Designing a minibinder against a DUF1284 domain-containing protein

The target is a DUF1284 domain-containing protein from uncultured Tateyamaria sp.

Target sequence: MTVRLRAHHLLCVLTYVGKGYNSDFVFNLDGIASRLSDGEDVQIVEGPDDICAPLLERGDGHCLADRVRWRDRIAQGQVASALGCPVATGDTLTLGAVRLANLRSAYTTQRVSGACGGCQWRSLCATVAENGYRDVRLIAKSSTPTKCWET

Starting binder: GNENEDYEEYYDYFEEFAREFFRENLGIDASEMSTFDITELILSEMDDDEFSAFQRFFERKIRELLQ

Computed backbone of the complex, before any changes:
């Protein structure tokens, strides 16, 4: 199985500590964090993704807004630069330990956090980065290949 | 690409064109603003009319780039 993520949600999973919009959202994202920790691949998608699903079921169309699509586009550029490979819609990638460490290092030094401007979780995410990601729910449990994507 | 809906390859210009938009249309000097700050203004602080103006500005700049 493959976790479907829009690009700016790659940043959200780096700093996720079990807090979010409501209990249904948190329950879902805990499950996603567990799947990613076990080495499940990510497919980059446009529009609503697996994280959005509980919000869409409640009629919250936030994930469909044009402004959110701009966050995705900014994240695609910054994450691709940090990883040294393309991160385009349809690409598949694995968040193994090395890649997670590289992305978290980039997040701490603000190289990939540009898409997070104005996010209501901004202060929490910054605190998580400042404390060295101590309480994050996404933790790589095994080594994985270091390829950017597979066609 | 020059296909109908494809601006994805021009993301590297977001900061450059956003700074130009602030200067030319809002009179704001954004030279020291991070991408984080720019994103906050454009995607969270701007009202829908200002955001639409930014989108039209960006599309115009891309078309000029492709000439």
């Amino acid at each position: 199985m493959t976790v479907r993520l829009r690009a700016h949600h790659l940043l959200c999973v780096l700093t996720y500590v079990g807090k979010g919009y409501n209990s249904d959202f948190v329950f879902n994202l805990d499950g996603i964090a567990s799947r990613l920790s076990d080495g499940e691949d990510v497919q980059i998608v446009e529009g609503p993704d697996d994280i959005c699903a509980p919000l869409l079921e409640r009629g919250d169309g936030h994930c469909l807004a044009d402004r959110v699509r701009w966050r995705d586009r900014i994240a695609q550029g910054q994450v691709a630069s940090a990883l040294g490979c393309p991160v385009a819609t349809g690409d598949t990638l694995t968040l193994g330990a090395v890649r997670l460490a590289n992305l978290r290092s980039a997040y701490t030094t603000q190289r990939v956090s540009g898409a997070c401007g104005g996010c209501q979780w901004r202060s929490l995410c910054a605190t998580v980065a400042e404390n060295g990601y101590r309480d994050v729910r996404l933790i790589a449990k095994s080594s994985t290949p270091t390829k950017c994507w597979e066609t | 690409g020059n296909e109908n809906e494809d601006y994805e390859e021009y993301y590297d210009y977001f900061e450059e064109f956003a700074r130009e938009f602030f200067r030319e249309n809002l009179g704001i000097d954004a030279s020291e603003m991070s991408t984080f700050d720019i994103t906050e203004l454009i995607l969270s602080e701007m009202d829908d009319d200002e955001f639409s103006a930014f989108q039209r500005f960006f599309e115009r700049k891309i078309r000029e780039l492709l000439q």

All structures and binding effects described here are computed, so however plausible they look, none has been measured.

1. N4E leaves predicted affinity about the same. This position in binder helix 1 makes no steady contact with the target as either asparagine or glutamate, so the new charge has no obvious partner. The starting binder remains the working design.

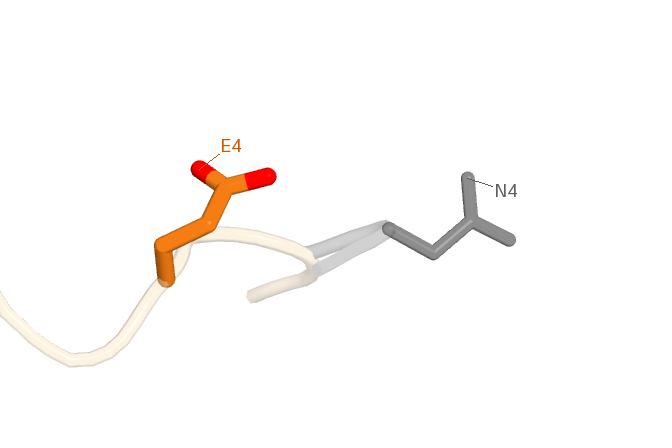
N4E, with the old side chain gray and the new one orange; target residues, blue in close-ups, are too distant to appear here. Each close-up shows one of several predicted models, with close polar atoms joined by dashes; the text counts only contacts that most of the models share.

2. D12K/T39S gives a predicted gain and becomes the working design. In helix 1, D12 had no lasting contact, whereas the longer lysine lies against target G77 and Q78. In helix 2, serine gives up threonine's packing on target I74, A115 and G117, but keeps the hydrogen bond to the G114 backbone and adds one to that of G117. A small hydroxyl side chain may suit this glycine-rich loop. Binder D37 also gains a salt bridge to target R122. Either change could be responsible.

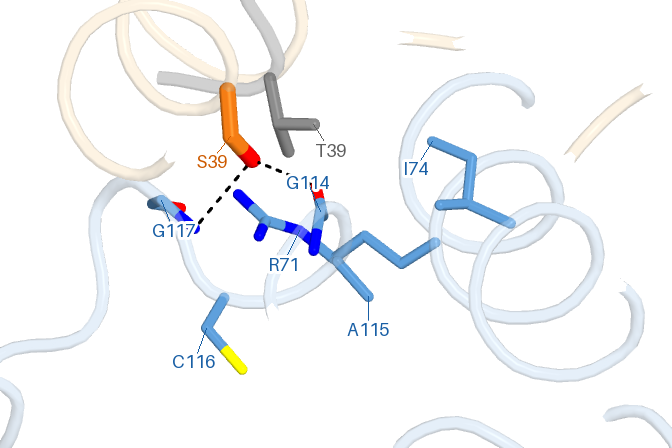
T39S beside target R71, I74 and G114 through G117.

3. F51E is predicted to bind far more weakly and is discarded. F51, in helix 3, rests against target R67 and W70, and the variant cannot be placed reliably on the target. Glutamate might look like a partner for arginine, but it probably cannot replace the broad nonpolar face of the ring.

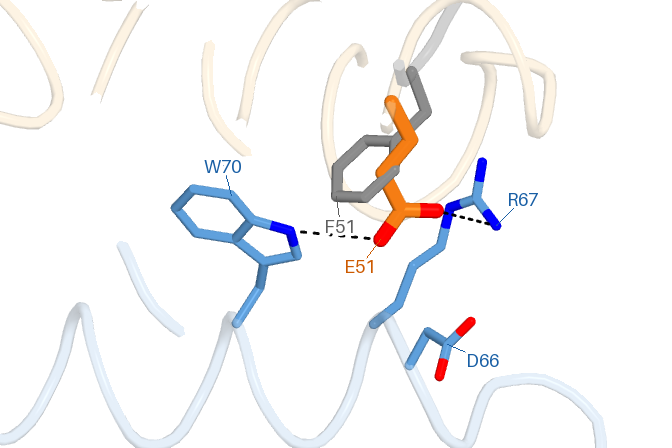
F51E with target D66, R67 and W70.

4. With F58Q, predicted affinity falls, so F58 stays. This helix 3 ring packs against target W70, which glutamine only grazes. The binder shifts, and its Y11 loses contact with target W70 and I74, suggesting that the ring helps seat the surrounding aromatic cluster.

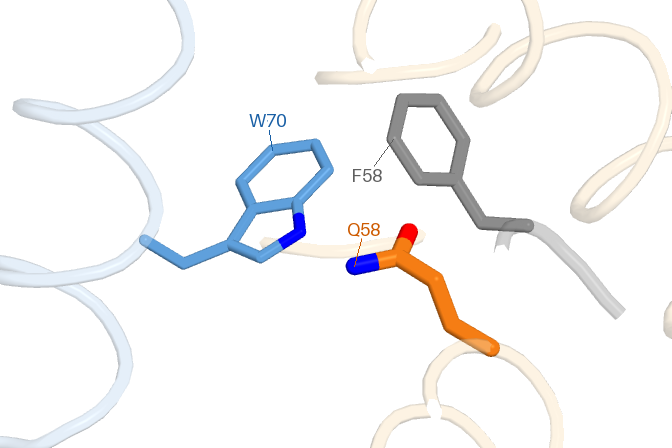
F58Q next to target W70.

5. T35N brings a large predicted gain and is kept. In helix 2, threonine only brushed target Q110, S113 and G114. Asparagine packs against Q110, with hydrogen bonds involving the backbone of each residue. Binder F36 also gains contact with target Y107 and a backbone hydrogen bond to Q110. The amide appears to fasten this end of the helix to the target loop.

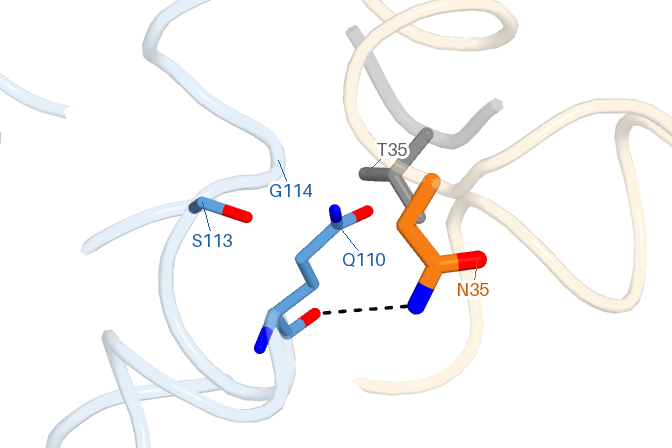
T35N with target Q110, S113 and G114.

6. F36T/F54M ranks far worse and is dropped. Binder F36 spreads across target Y107, Q110, S113, C116 and R122; threonine hydrogen-bonds to Q110 but packs only against R122. In helix 3, M54 still touches target W70, as F54 did. The lost coverage at 36 is a plausible cause, though the two changes are not separated.

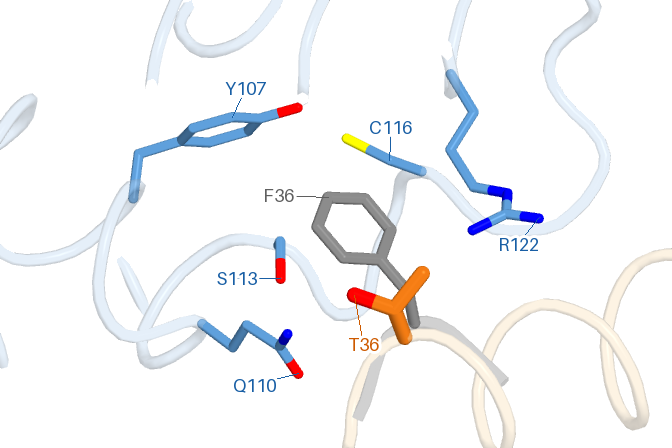
F36T among target Y107, Q110, S113, C116 and R122.

7. Y11A/F54A is expected to be a much weaker binder, and both rings are retained. Binder Y11 covers target W70, R73 and I74, while F54 also meets W70. With alanines, the model finds no dependable binding arrangement, presumably because methyl groups leave too much of that surface uncovered.

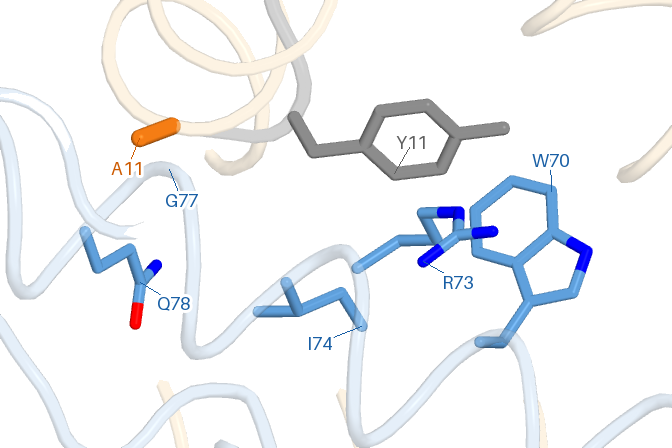
Y11A laid onto the earlier pose, with target W70, R73, I74, G77 and Q78.

8. D47S makes little difference to predicted affinity and is not adopted. In the binder loop before helix 3, aspartate skims target R67, while serine hydrogen-bonds to it through the main chain. That bond needs no particular side chain and brings no evident benefit.

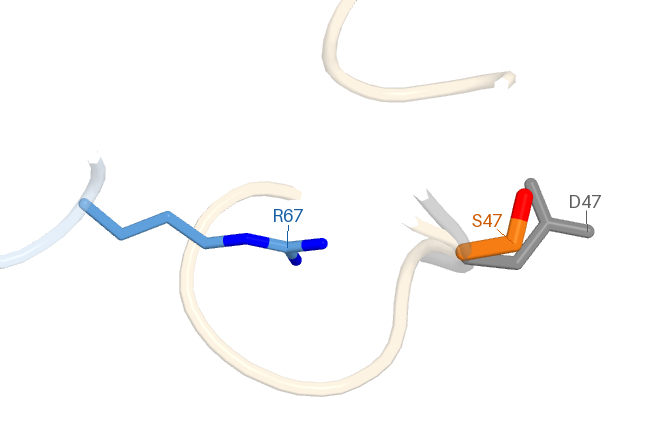
D47S near target R67.

9. F14N/F58H produces a large predicted loss and is set aside. F14, in helix 1, contacts target W70, I74 and G114, and asparagine holds none of them. H58 still meets W70, but the binder moves, bringing its Y13 onto target W70, R73 and I74. Making both positions more polar probably unsettles the hydrophobic center of the interface.

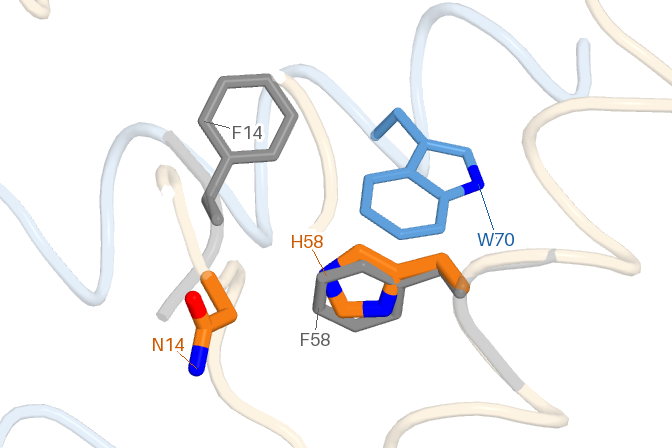
F14N/F58H at target W70, with the old binder laid onto the new pose.

10. Q55L ranks worse, so glutamine stays. Both side chains pack against target W70 from helix 3, but with leucine, binder F14 and F54 lose their own contact with it. The branched side chain may disturb how its neighbors fit, despite being more hydrophobic.

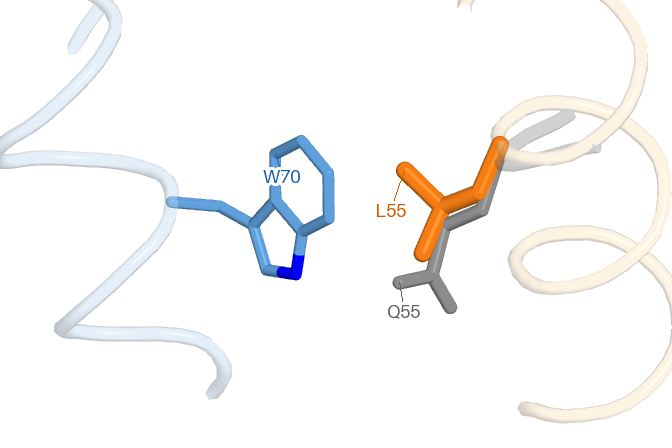
Q55L beside target W70.

11. Predicted affinity rises with N4E/E8V/Y10H, and all three helix 1 changes enter the working design. E8 only glanced off target R73, Q76, G77 and A88, whereas valine settles against R73 and Q76, plausibly on their nonpolar stems. Binder positions 4 and 10 have no steady contact before or after. As N4E alone was neutral, E8V is the likeliest contributor, but it is not tested by itself.

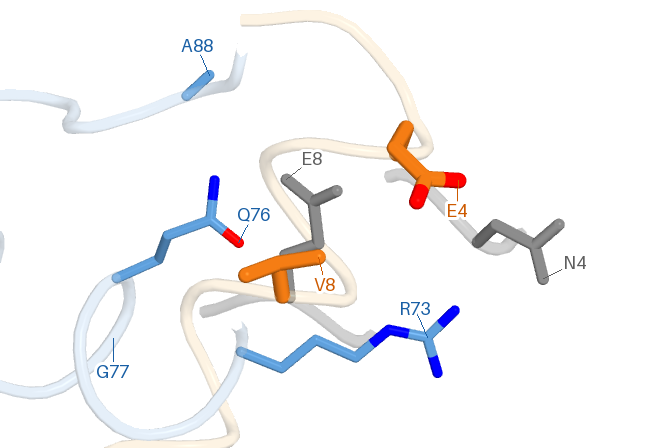
E8V and N4E, with target R73, Q76, G77 and A88.

12. F14V/F51G is predicted to bind much more weakly and goes no further. V14 still reaches target W70 but lacks phenylalanine's contacts with I74 and G114. G51 gives up the packing on target R67 and W70, and glycine may also destabilize helix 3. Both changes remove bulk from the aromatic cluster.

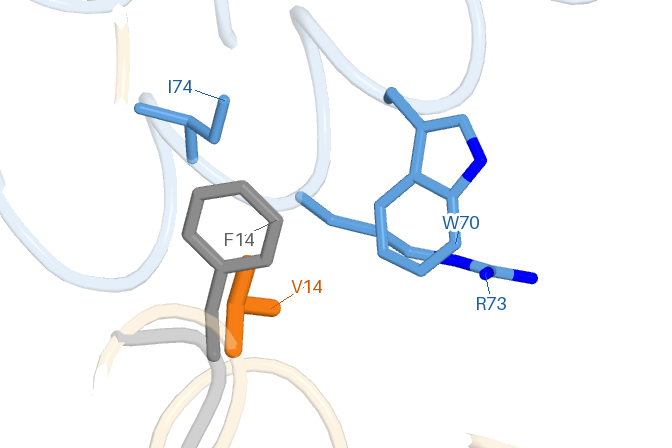
F14V with target W70, R73 and I74, the old binder laid onto the new pose.

13. Y11F/E40D ranks about level with the working design, which stands. F11 touches target W70, R73 and I74 just as tyrosine does, so the hydroxyl seems dispensable. In helix 2, D40 preserves glutamate's contact with target G117 and salt bridge to R122, and adds a hydrogen bond to the G118 backbone.

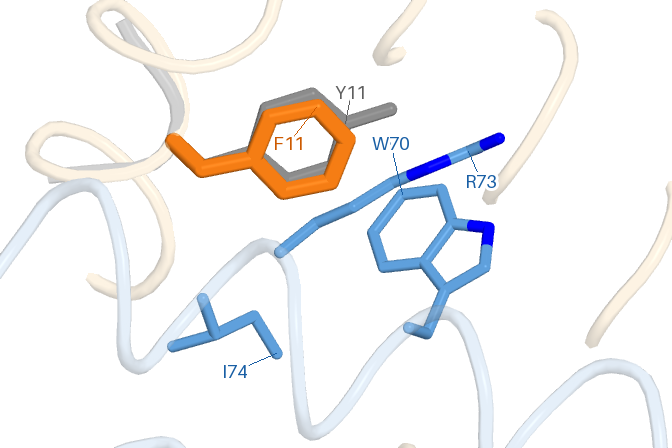
Y11F against target W70, R73 and I74.

14. F36P gives a predicted loss and is rejected. Proline keeps contact with target Q110 and R122 but no longer reaches Y107, S113 or C116. It also lacks a backbone NH, and the main-chain hydrogen bonds from binder positions 35 and 36 to target Q110 disappear. Lost packing and lost bonding may both matter.

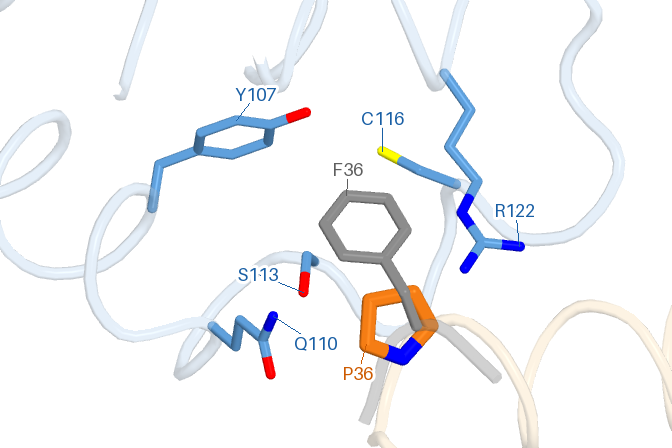
F36P with target Y107, Q110, S113, C116 and R122.

15. For S39K/F51L, predicted affinity falls sharply, and neither change is kept. No trustworthy complex emerges, so only the old contacts offer clues. S39 bonds to the backbone of target G114 and G117, where lysine may not fit, and leucine may cover target R67 and W70 less well than the flat F51 ring.

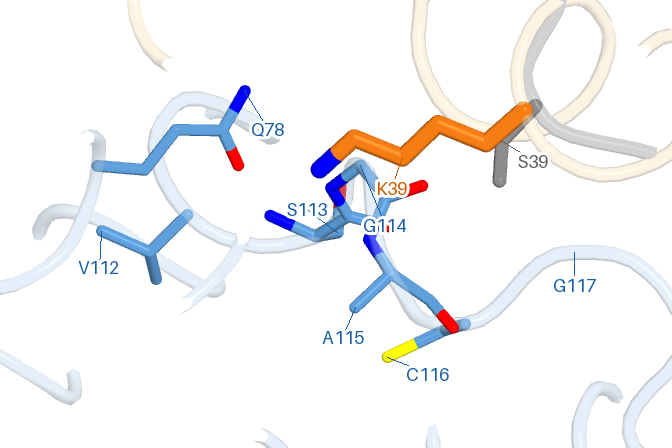
S39K laid onto the earlier pose, with target Q78 and V112 through G117.

16. Y11F/Q55K is predicted to bind about as tightly as the working design and is not taken forward. F11 again retains tyrosine's contacts. K55 packs on target W70 as glutamine does and adds a salt bridge to target D66, without a net predicted gain for the pair. Set beside Q55L, this suggests that position 55 suits an unbranched chain with a polar tip.

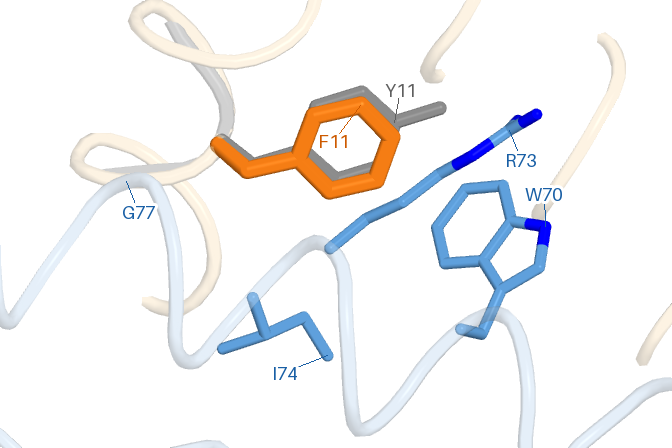
Y11F with target W70, R73, I74 and G77.

17. F36M/F58Y leaves the ranking essentially unchanged, so both phenylalanines stay. M36 packs less widely than F36 but holds target C116 and R122, along with the backbone hydrogen bond to Q110. Threonine and proline both lost target C116, so reaching it may matter. Y58 keeps a six-membered ring on target W70.

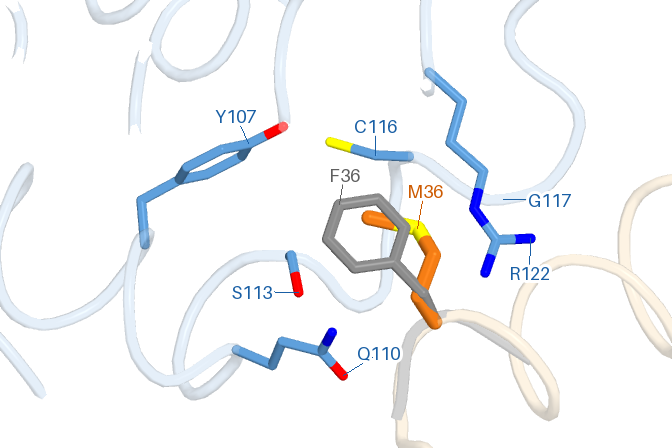
F36M among target Y107, Q110, S113, C116, G117 and R122.

18. E15D shows neither a predicted gain nor a loss, and E15 remains. Either acid hydrogen-bonds from helix 1 to target Q78, so the shorter chain apparently reaches well enough.

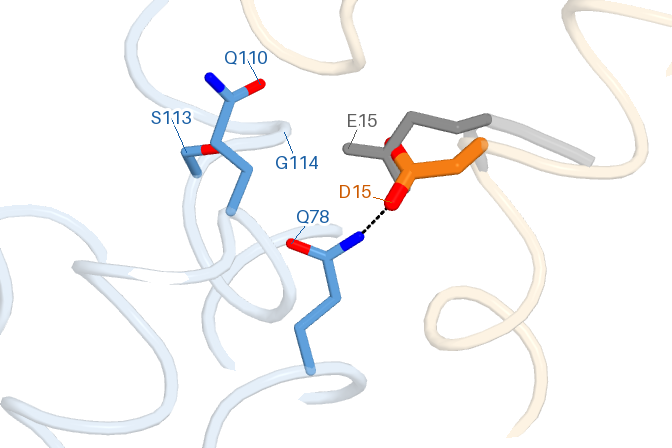
E15D with target Q78, Q110, S113 and G114.

The best design is variant 11, which carries N4E/E8V/Y10H/D12K/T35N/T39S. It is predicted to bind far more tightly than the start, and its interface is modelled with confidence.

Final sequence: GNEEEDYVEHYKYFEEFAREFFRENLGIDASEMSNFDISELILSEMDDDEFSAFQRFFERKIRELLQ

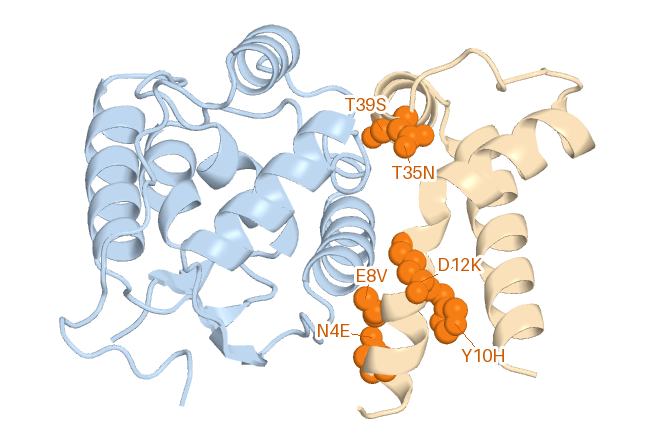
The final complex, with the target pale blue, the binder pale orange and side chains that differ from the start as orange spheres.

The predictions favor an aromatic cluster around target W70, built from binder Y11, F14, F51, F54 and F58. Swapping phenylalanine and tyrosine appears tolerated at 11 and 58, and neighboring position 55 does better with glutamine or lysine than with leucine.

Along the target loop from Q110 to G117, they favor asparagine at binder position 35, the clearest single gain, and a large nonpolar residue such as phenylalanine or methionine at 36. A small hydrogen-bonding serine at 39, valine at 8 and lysine at 12 also feature, though each arrived with other changes. Binder D37 and E40 pair with target R122, and binder D48 with target R67, but the need for those charges is untested.

The changes to avoid, on these predictions, are small or strongly polar replacements in the aromatic cluster, proline at 36 and leucine at 55. Threonine at 36 and lysine at 39 are also suspect, on the evidence of paired changes only.